Side-chain recognition between a nanobody and a BspA family protein

The target is a BspA family leucine-rich repeat surface protein from Olsenella sp. AM30-3LB, possibly a single domain of it.

Target sequence: HFDTSQVTDMRWMFRGCESLTSLDVSSFDTSEVTDMDYMFYDCRSLTLLDVSHFDTSKVTSMRNMFYDCSSLNKITFGDKFVIN

Starting nanobody: QVQLVESGGGSVQAGGSLRLSCAASGSTSSIRAMGWFRQAPGKEREGVAALLAGFGFKYYADSVKGRFTVSLDNAKNTVYLQMNSLKPEDTALYYCAANKNKEIEFGVESIYNYWGQGTQVTVSA

Structure prediction before any mutation:
């Protein structure tokens, strides 16, 4: 559990977590985040991800956010998850 | 409403290649995922490949990994399926599908809202 209430940059946060099979980000407060580029880059073993609580209203870039998540079968987005 | 039109199907010998195209038109701005399904005679329709628009994510069924590549041309709202090293087992009617929903389960056809009419791919021994 991490306090992210003042975090503005989540680029690369989980880059290269290749062996991680599950990840609980439900406690993350993304309301001030402006950049999520490559956030889950190369999370090759992750099978599902729930980002339904993410607020991307201030996010200006999400380039390759889920690149090479080769085992990922299911993603859940929320109402505040806007895609540009 | 979204309309999807597939093209590029045809006949090829085993080991060959084909490139399928799927042009999307209509209310396309909120599409979250686009992908490819296939149905061989007498079999259930199965997921082949998919991508999330704008996120760099690509999904592949185990049976096609390393042989098929899915890609998107955002300017043309067109998704492609490059099929290399084709096998007779790849013979099927290939469908393009699109999803606007919040929950995306890439290989599961029930979550896809829009479907094309299909294009036939035939791979001879």
């Amino acid at each position: 559990h991490f306090d992210t209430s003042q975090v503005t940059d989540m680029r690369w946060m989980f880059r290269g977590c290749e062996s991680l099979t599950s990840l609980d980000v439900s406690s993350f407060d993304t309301s001030e985040v402006t950049d999520m580029d490559y956030m889950f880059y190369d999370c090759r073993s992750l099978t599902l991800l729930d980002v339904s609580h993410f607020d991307t209203s201030k996010v200006t870039s999400m380039r390759n956010m889920f690149y090479d998540c080769s085992s990922l079968n299911k993603i859940t987005f929320g109402d505040k998850f806007v895609i540009n | 409403q979204v309309q999807l039109v597939e093209s590029g199907g045809g006949s090829v010998q085993a080991g060959g290649s084909l490139r399928l195209s799927c042009a999307a038109s209509g209310s396309t701005s909120s599409i979250r995922a686009m992908g490819w399904f296939r149905q061989a005679p007498g079999k259930e329709r199965e997921g082949v490949a998919a991508l999330l628009a704008g996120f760099g994510f690509k999904y592949y069924a185990d049976s096609v990994k390393g042989r098929f590549t899915v890609s998107l041309d955002n300017a043309k709202n067109t998704v492609y399926l490059q099929m290399n090293s084709l096998k007779p087992e790849d013979t099927a009617l290939y469908y393009c599908a699109a999803n606007k929903n919040k929950e995306i389960e890439f290989g599961v056809e029930s979550i896809y809202n829009y479907w094309g009419q299909g294009t036939q791919v035939t791979v001879s021994a």

The site spans target Met62 to Ile83, where loops flank a short strand formed by Lys74, Ile75 and Thr76. The nanobody approaches mainly through CDR2 and CDR3, and numbering is sequential along each chain. No binder here has been made or tested; structures and binding effects alike are predictions. Each variant is built on the best design so far, called the reference.

Variant 1. In G54E + E103S, binder Gly54 (CDR2) only grazes target Met62, Arg63 and Asn64, while Glu103 (CDR3) forms a salt bridge with target Lys74. One would expect the variant to bind about as tightly as the reference, which stays. Glu54 reaches target Ile83, and Ser103 gives up the bridge. Either the bridge is worth little or the changes offset each other.

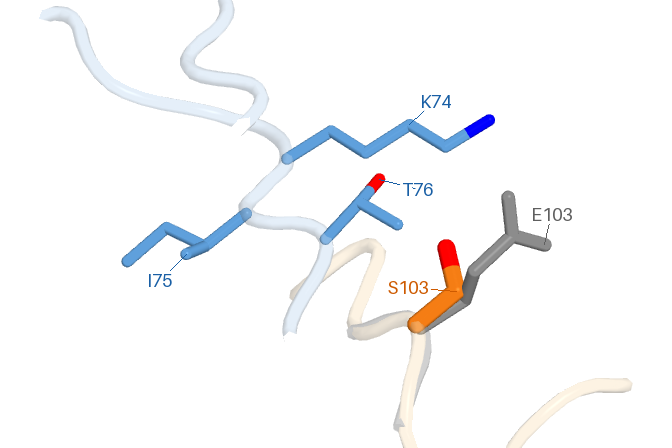
E103S beside target Lys74, Ile75 and Thr76, with the old side chain gray, the new one orange and target residues blue. Each close-up shows one of several predicted models, with close polar atoms joined by dashes; the discussion ignores those that don't recur across predictions.

Variant 2. F55L + K102L alters both loops. Binder Phe55 lies against target Met62, Met65, Phe66, Phe81 and Ile83; Lys102 lies along target Phe77 and Gly78 and pairs with Asp79. The predicted call is better, and this becomes the reference. Both leucines keep their predecessors' backbone hydrogen bonds, though the salt bridge goes. Binder Leu55 and Leu52 now reach target Phe77, suggesting that aliphatic side chains gather well around this ring.

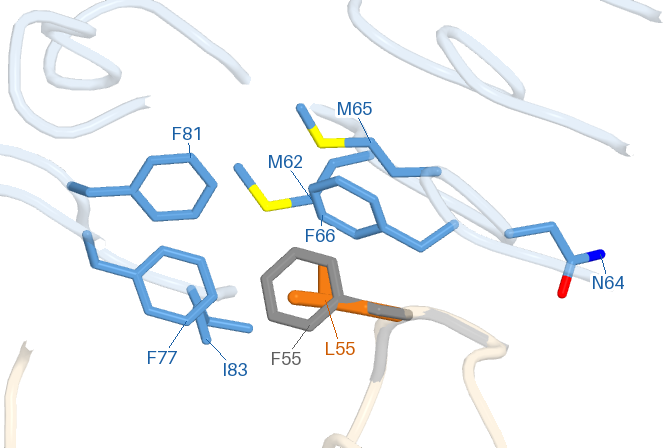
F55L among target Met62, Met65, Phe66, Phe77, Phe81 and Ile83.

Variant 3. A53L + F57T replaces binder Ala53, at the fringe of target Ile83, and Phe57, which rests on target Phe66, Cys69 and Leu72. Introduced into this binder, the pair is a predicted setback. No reliable binding arrangement emerges. Threonine may be too small to cover that nonpolar patch, or Leu53 may crowd CDR2.

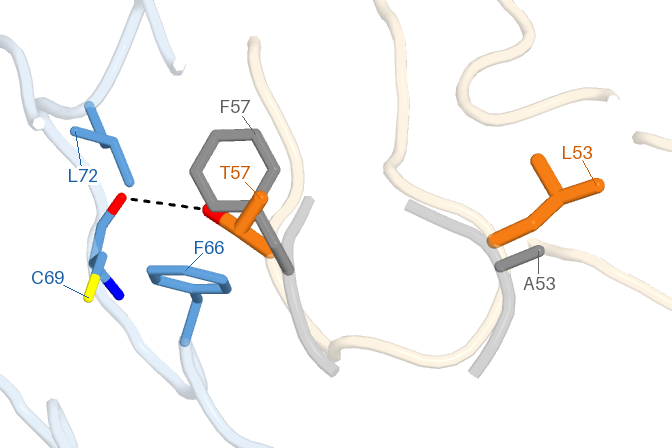
F57T + A53L with target Phe66, Cys69 and Leu72.

Variant 4. Y59L changes a CDR2 tyrosine that only brushes target Leu72 and Asn73. With it in the sequence, predicted affinity is about unchanged, and the reference stands. Leu59 settles against target Ser70, Leu72 and Asn73, but binder Leu102 shifts and loses its backbone hydrogen bond to target Phe77. Gains and losses may cancel.

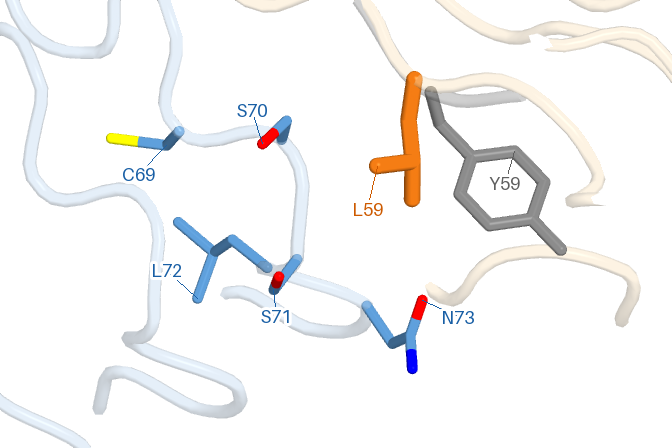
Y59L near target Ser70, Leu72 and Asn73.

Variant 5. F57D + I104F alters binder Phe57, on its nonpolar patch, and Ile104, which touches target Phe77 and makes a backbone hydrogen bond with target Ile75. In summary, the prediction is a setback. The complex cannot be modelled with confidence. Burying aspartate among nonpolar groups is probably costly, and a ring at 104 could also disturb the backbone pairing.

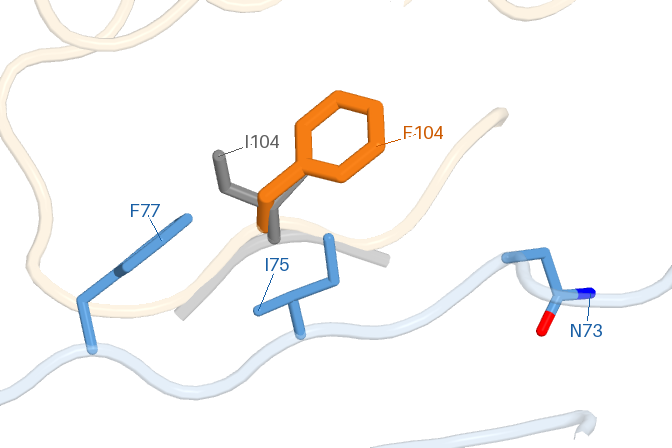
I104F with target Asn73, Ile75 and Phe77.

Variant 6. In G56I + F106S, binder Gly56 skims target Asn64 and Phe66 to Asp68, while Phe106 leans on target Asn73 and Ile75 and bonds to the Asn73 backbone. Modelling places the variant far below the reference, without a dependable docking position. Serine would remove a broad nonpolar surface, and isoleucine may not fit where glycine does; either could be responsible.

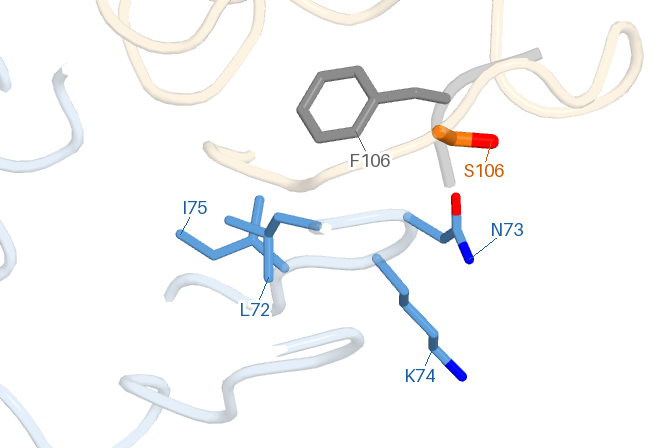
F106S, laid onto the earlier design's pose, with target Leu72, Asn73, Lys74 and Ile75.

Variant 7. F57P + E103I replaces the binder ring over target Phe66, Cys69 and Leu72, along with the glutamate paired to target Lys74. One would expect this variant to bind more weakly. Its placement is uncertain. Since the salt bridge is lost without net harm in variant 1, Pro57 is the likelier cause, though Ile103 may contribute.

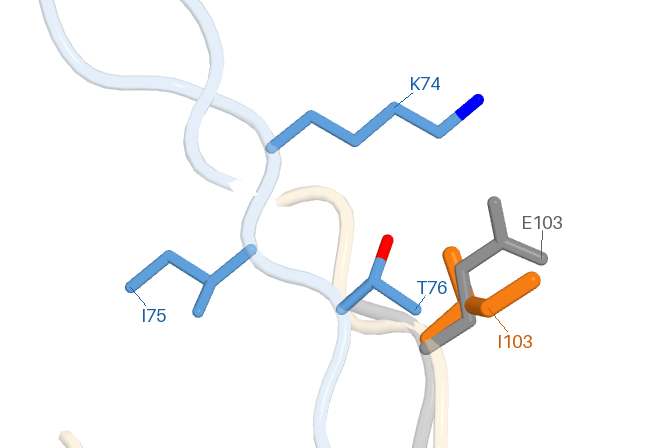
E103I beside target Lys74, Ile75 and Thr76.

Variant 8. L55H + F57L changes binder Leu55, which sits among target Met62, Phe66, Phe77 and Ile83, and Phe57 on the adjoining patch. The computed call is worse. His55 keeps only target Met62 and Phe66 and loses the backbone hydrogen bonds to Met65 and Phe66, while Leu57 retains the old ring's partners. Polar histidine plausibly suits this greasy hollow poorly, but its effect is not isolated.

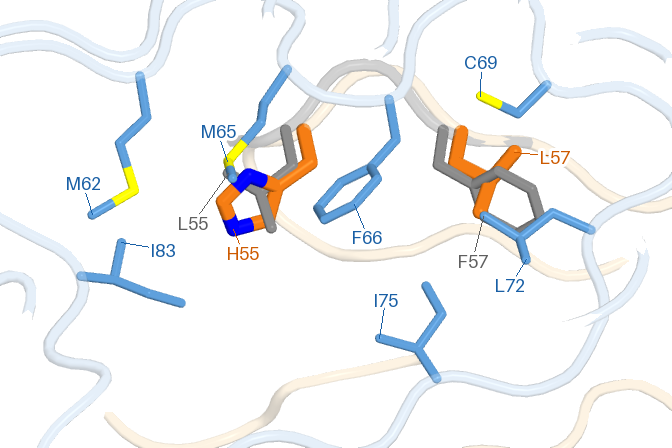
L55H + F57L among target Met62, Met65, Phe66, Cys69, Leu72 and Ile83.

Variant 9. A53P changes the CDR2 alanine that lies just within reach of target Ile83. In this binder, it is a predicted improvement and becomes the reference. Proline touches the target no more than alanine does, so contacts do not explain the gain. Its ring restricts the backbone and may hold CDR2 in a shape suited to binding.

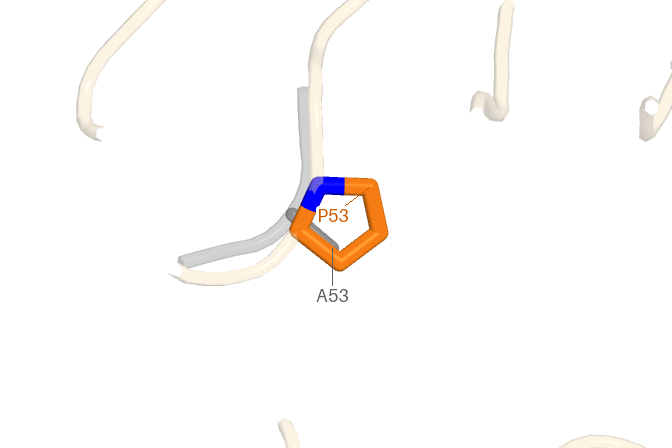
A53P, with no target residue close enough to be drawn.

Variant 10. G54I + L55M replaces binder Gly54, lightly touching target Met62, and Leu55 in the nonpolar hollow. Once both are in the sequence, affinity is expected to be lower. Ile54 adds a backbone hydrogen bond to target Asn64, while Met55 trades target Phe77 for Phe81. Losing Phe77 may matter, as may placing a β-branched residue in the loop.

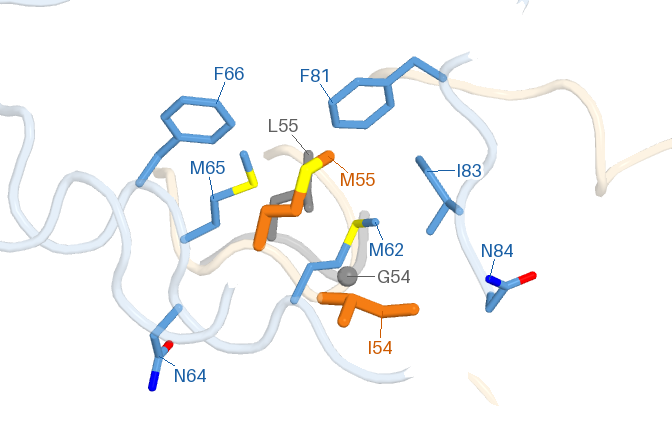
L55M + G54I with target Met62, Asn64, Met65, Phe66, Phe81 and Ile83.

Variant 11. N99T + I111A changes the binder's Asn99 and Ile111, CDR3 residues with no steady target contact. The predicted result is a large improvement, and the variant becomes the reference. Neither new residue engages the target, yet binder Phe106 gains target Leu72 and Lys74, and binder Leu52 gains target Ile75. The pair probably acts indirectly, letting the loops seat more closely.

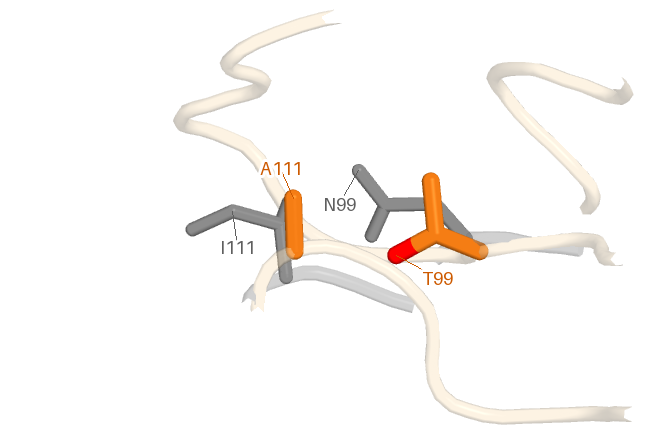
N99T + I111A, with no target residue near enough to be drawn.

Variant 12. L55F + L102K restores the starting residues in place of the binder leucines that both touch target Phe77. Modelling places it below the reference. Lys102 regains the salt bridge to target Asp79, and Phe55 reaches target Met65 and Phe81 but leaves Phe77. As in variant 2, the leucine pair is preferred, perhaps because an exposed salt bridge repays little of the cost of shedding water.

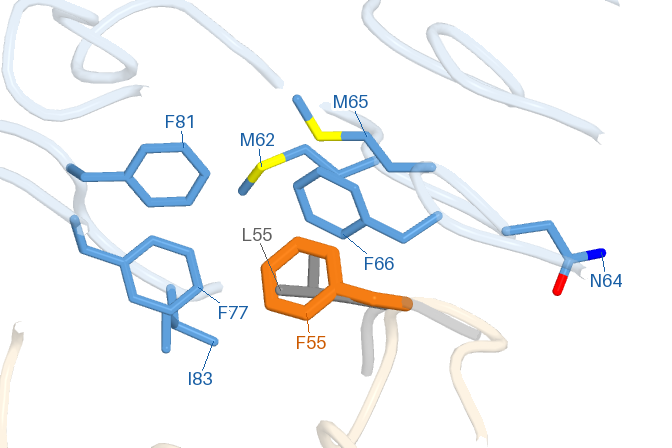
L55F among target Met62, Met65, Phe66, Phe77, Phe81 and Ile83.

Variant 13. G54L adds a side chain where the binder's glycine just brushes target Met62. One would expect binding about as tight as that of the reference, which is retained. Leu54 meets target Ile83, as Glu54 does in variant 1. This contact seems to bring little net benefit.

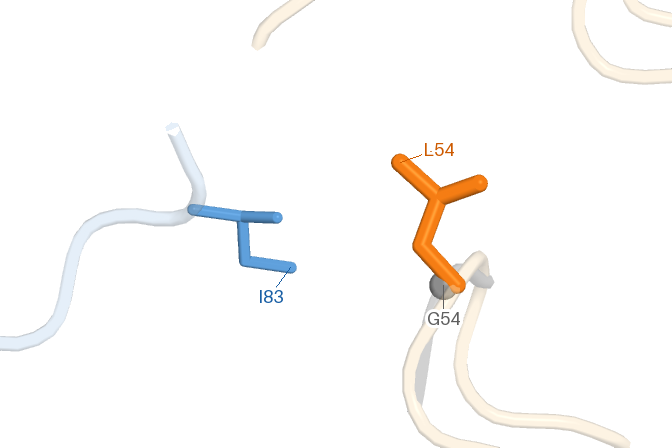
G54L next to target Ile83.

Variant 14. L55F + F57L swaps the binder's Leu55, in the hollow beside target Phe77, with its Phe57, over target Phe66, Cys69 and Leu72. The predicted call is worse. Phe55 adds a backbone hydrogen bond to target Tyr67, but both it and binder Leu52 lose target Phe77, and Leu57 misses target Cys69. The two patches appear to need different side-chain shapes.

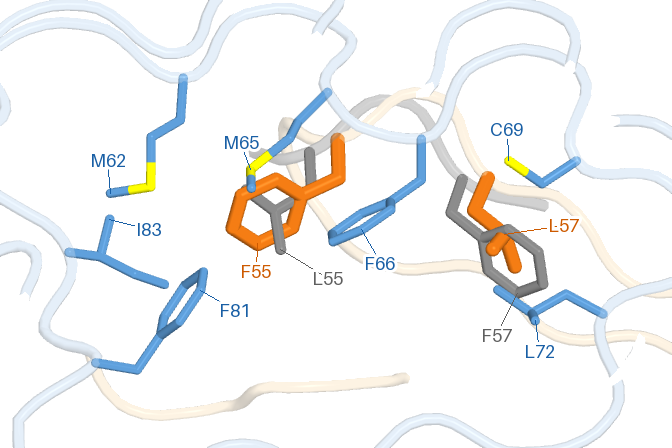
L55F + F57L with target Met62, Phe66, Cys69, Leu72, Phe81 and Ile83.

Variant 15. L52R + E103G replaces binder Leu52, nestled against target Ile75 and Phe77, and Glu103, the partner of target Lys74. Introduced together, they are predicted to be a large setback. No convincing complex is obtained. Arginine would bring charge onto a nonpolar surface, and glycine may loosen CDR3.

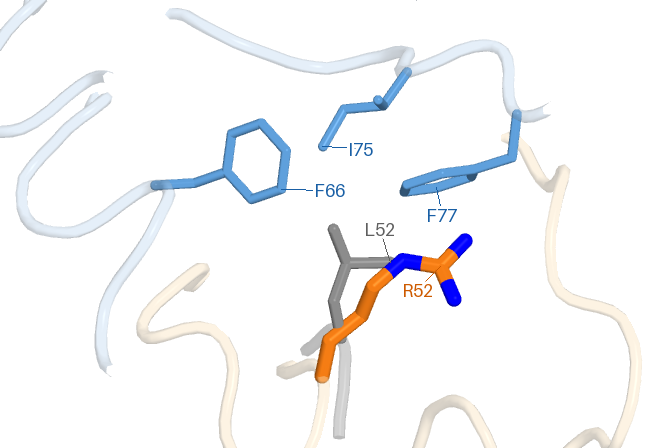
L52R near target Phe66, Ile75 and Phe77.

Variant 16. L52E changes only the binder leucine lying against target Ile75 and Phe77. With this change, predicted affinity is far lower. Glu52 merely grazes target Phe77 and Ile83, and binder Phe106 loses target Leu72. Read with variant 15, this suggests that the position needs nonpolar contact and tolerates charge of either sign poorly.

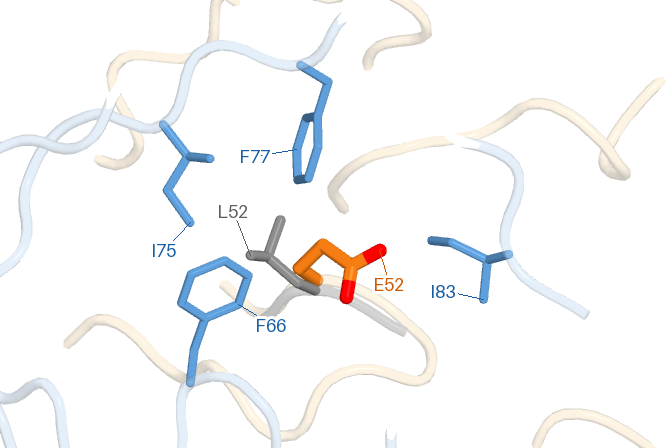
L52E near target Phe66, Ile75, Phe77 and Ile83.

The best design overall is variant 11, carrying A53P + F55L + N99T + K102L + I111A. It has a confidently modelled interface and is predicted to bind far better than the start.

Final sequence: QVQLVESGGGSVQAGGSLRLSCAASGSTSSIRAMGWFRQAPGKEREGVAALLPGLGFKYYADSVKGRFTVSLDNAKNTVYLQMNSLKPEDTALYYCAATKNLEIEFGVESAYNYWGQGTQVTVSA

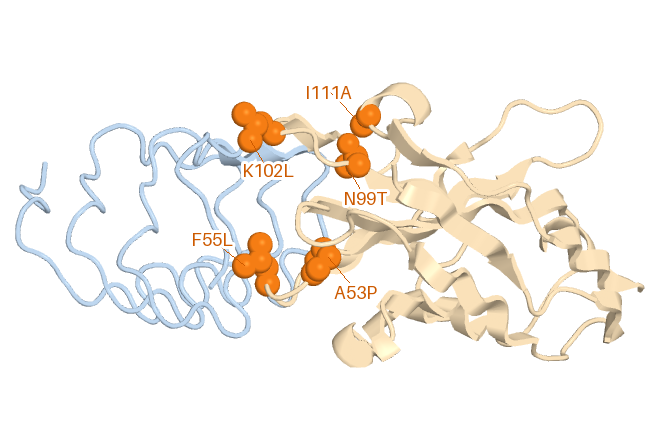
The final complex, with the target pale blue, the binder pale orange and side chains that differ from the start as orange spheres.

The predictions favor nonpolar cover of this site, held in register by backbone hydrogen bonds from binder positions 55, 102, 104 and 106. Binder Leu52, Leu55, Leu102 and Ile104 surround target Phe77, Phe57 covers target Phe66, Cys69 and Leu72, and Phe106 lies along target Leu72 to Ile75. Support is clearest for an uncharged side chain at 52; the other interface preferences rest on paired changes.

Behind the interface, the predictions favor Pro53 and the Thr99 and Ala111 pair, while salt bridges and extra contacts at binder positions 54 and 59 seem to offer little. They argue against charge at 52, against smaller or polar replacements for Phe57, and against combining bulk at 56 with loss of the ring at 106.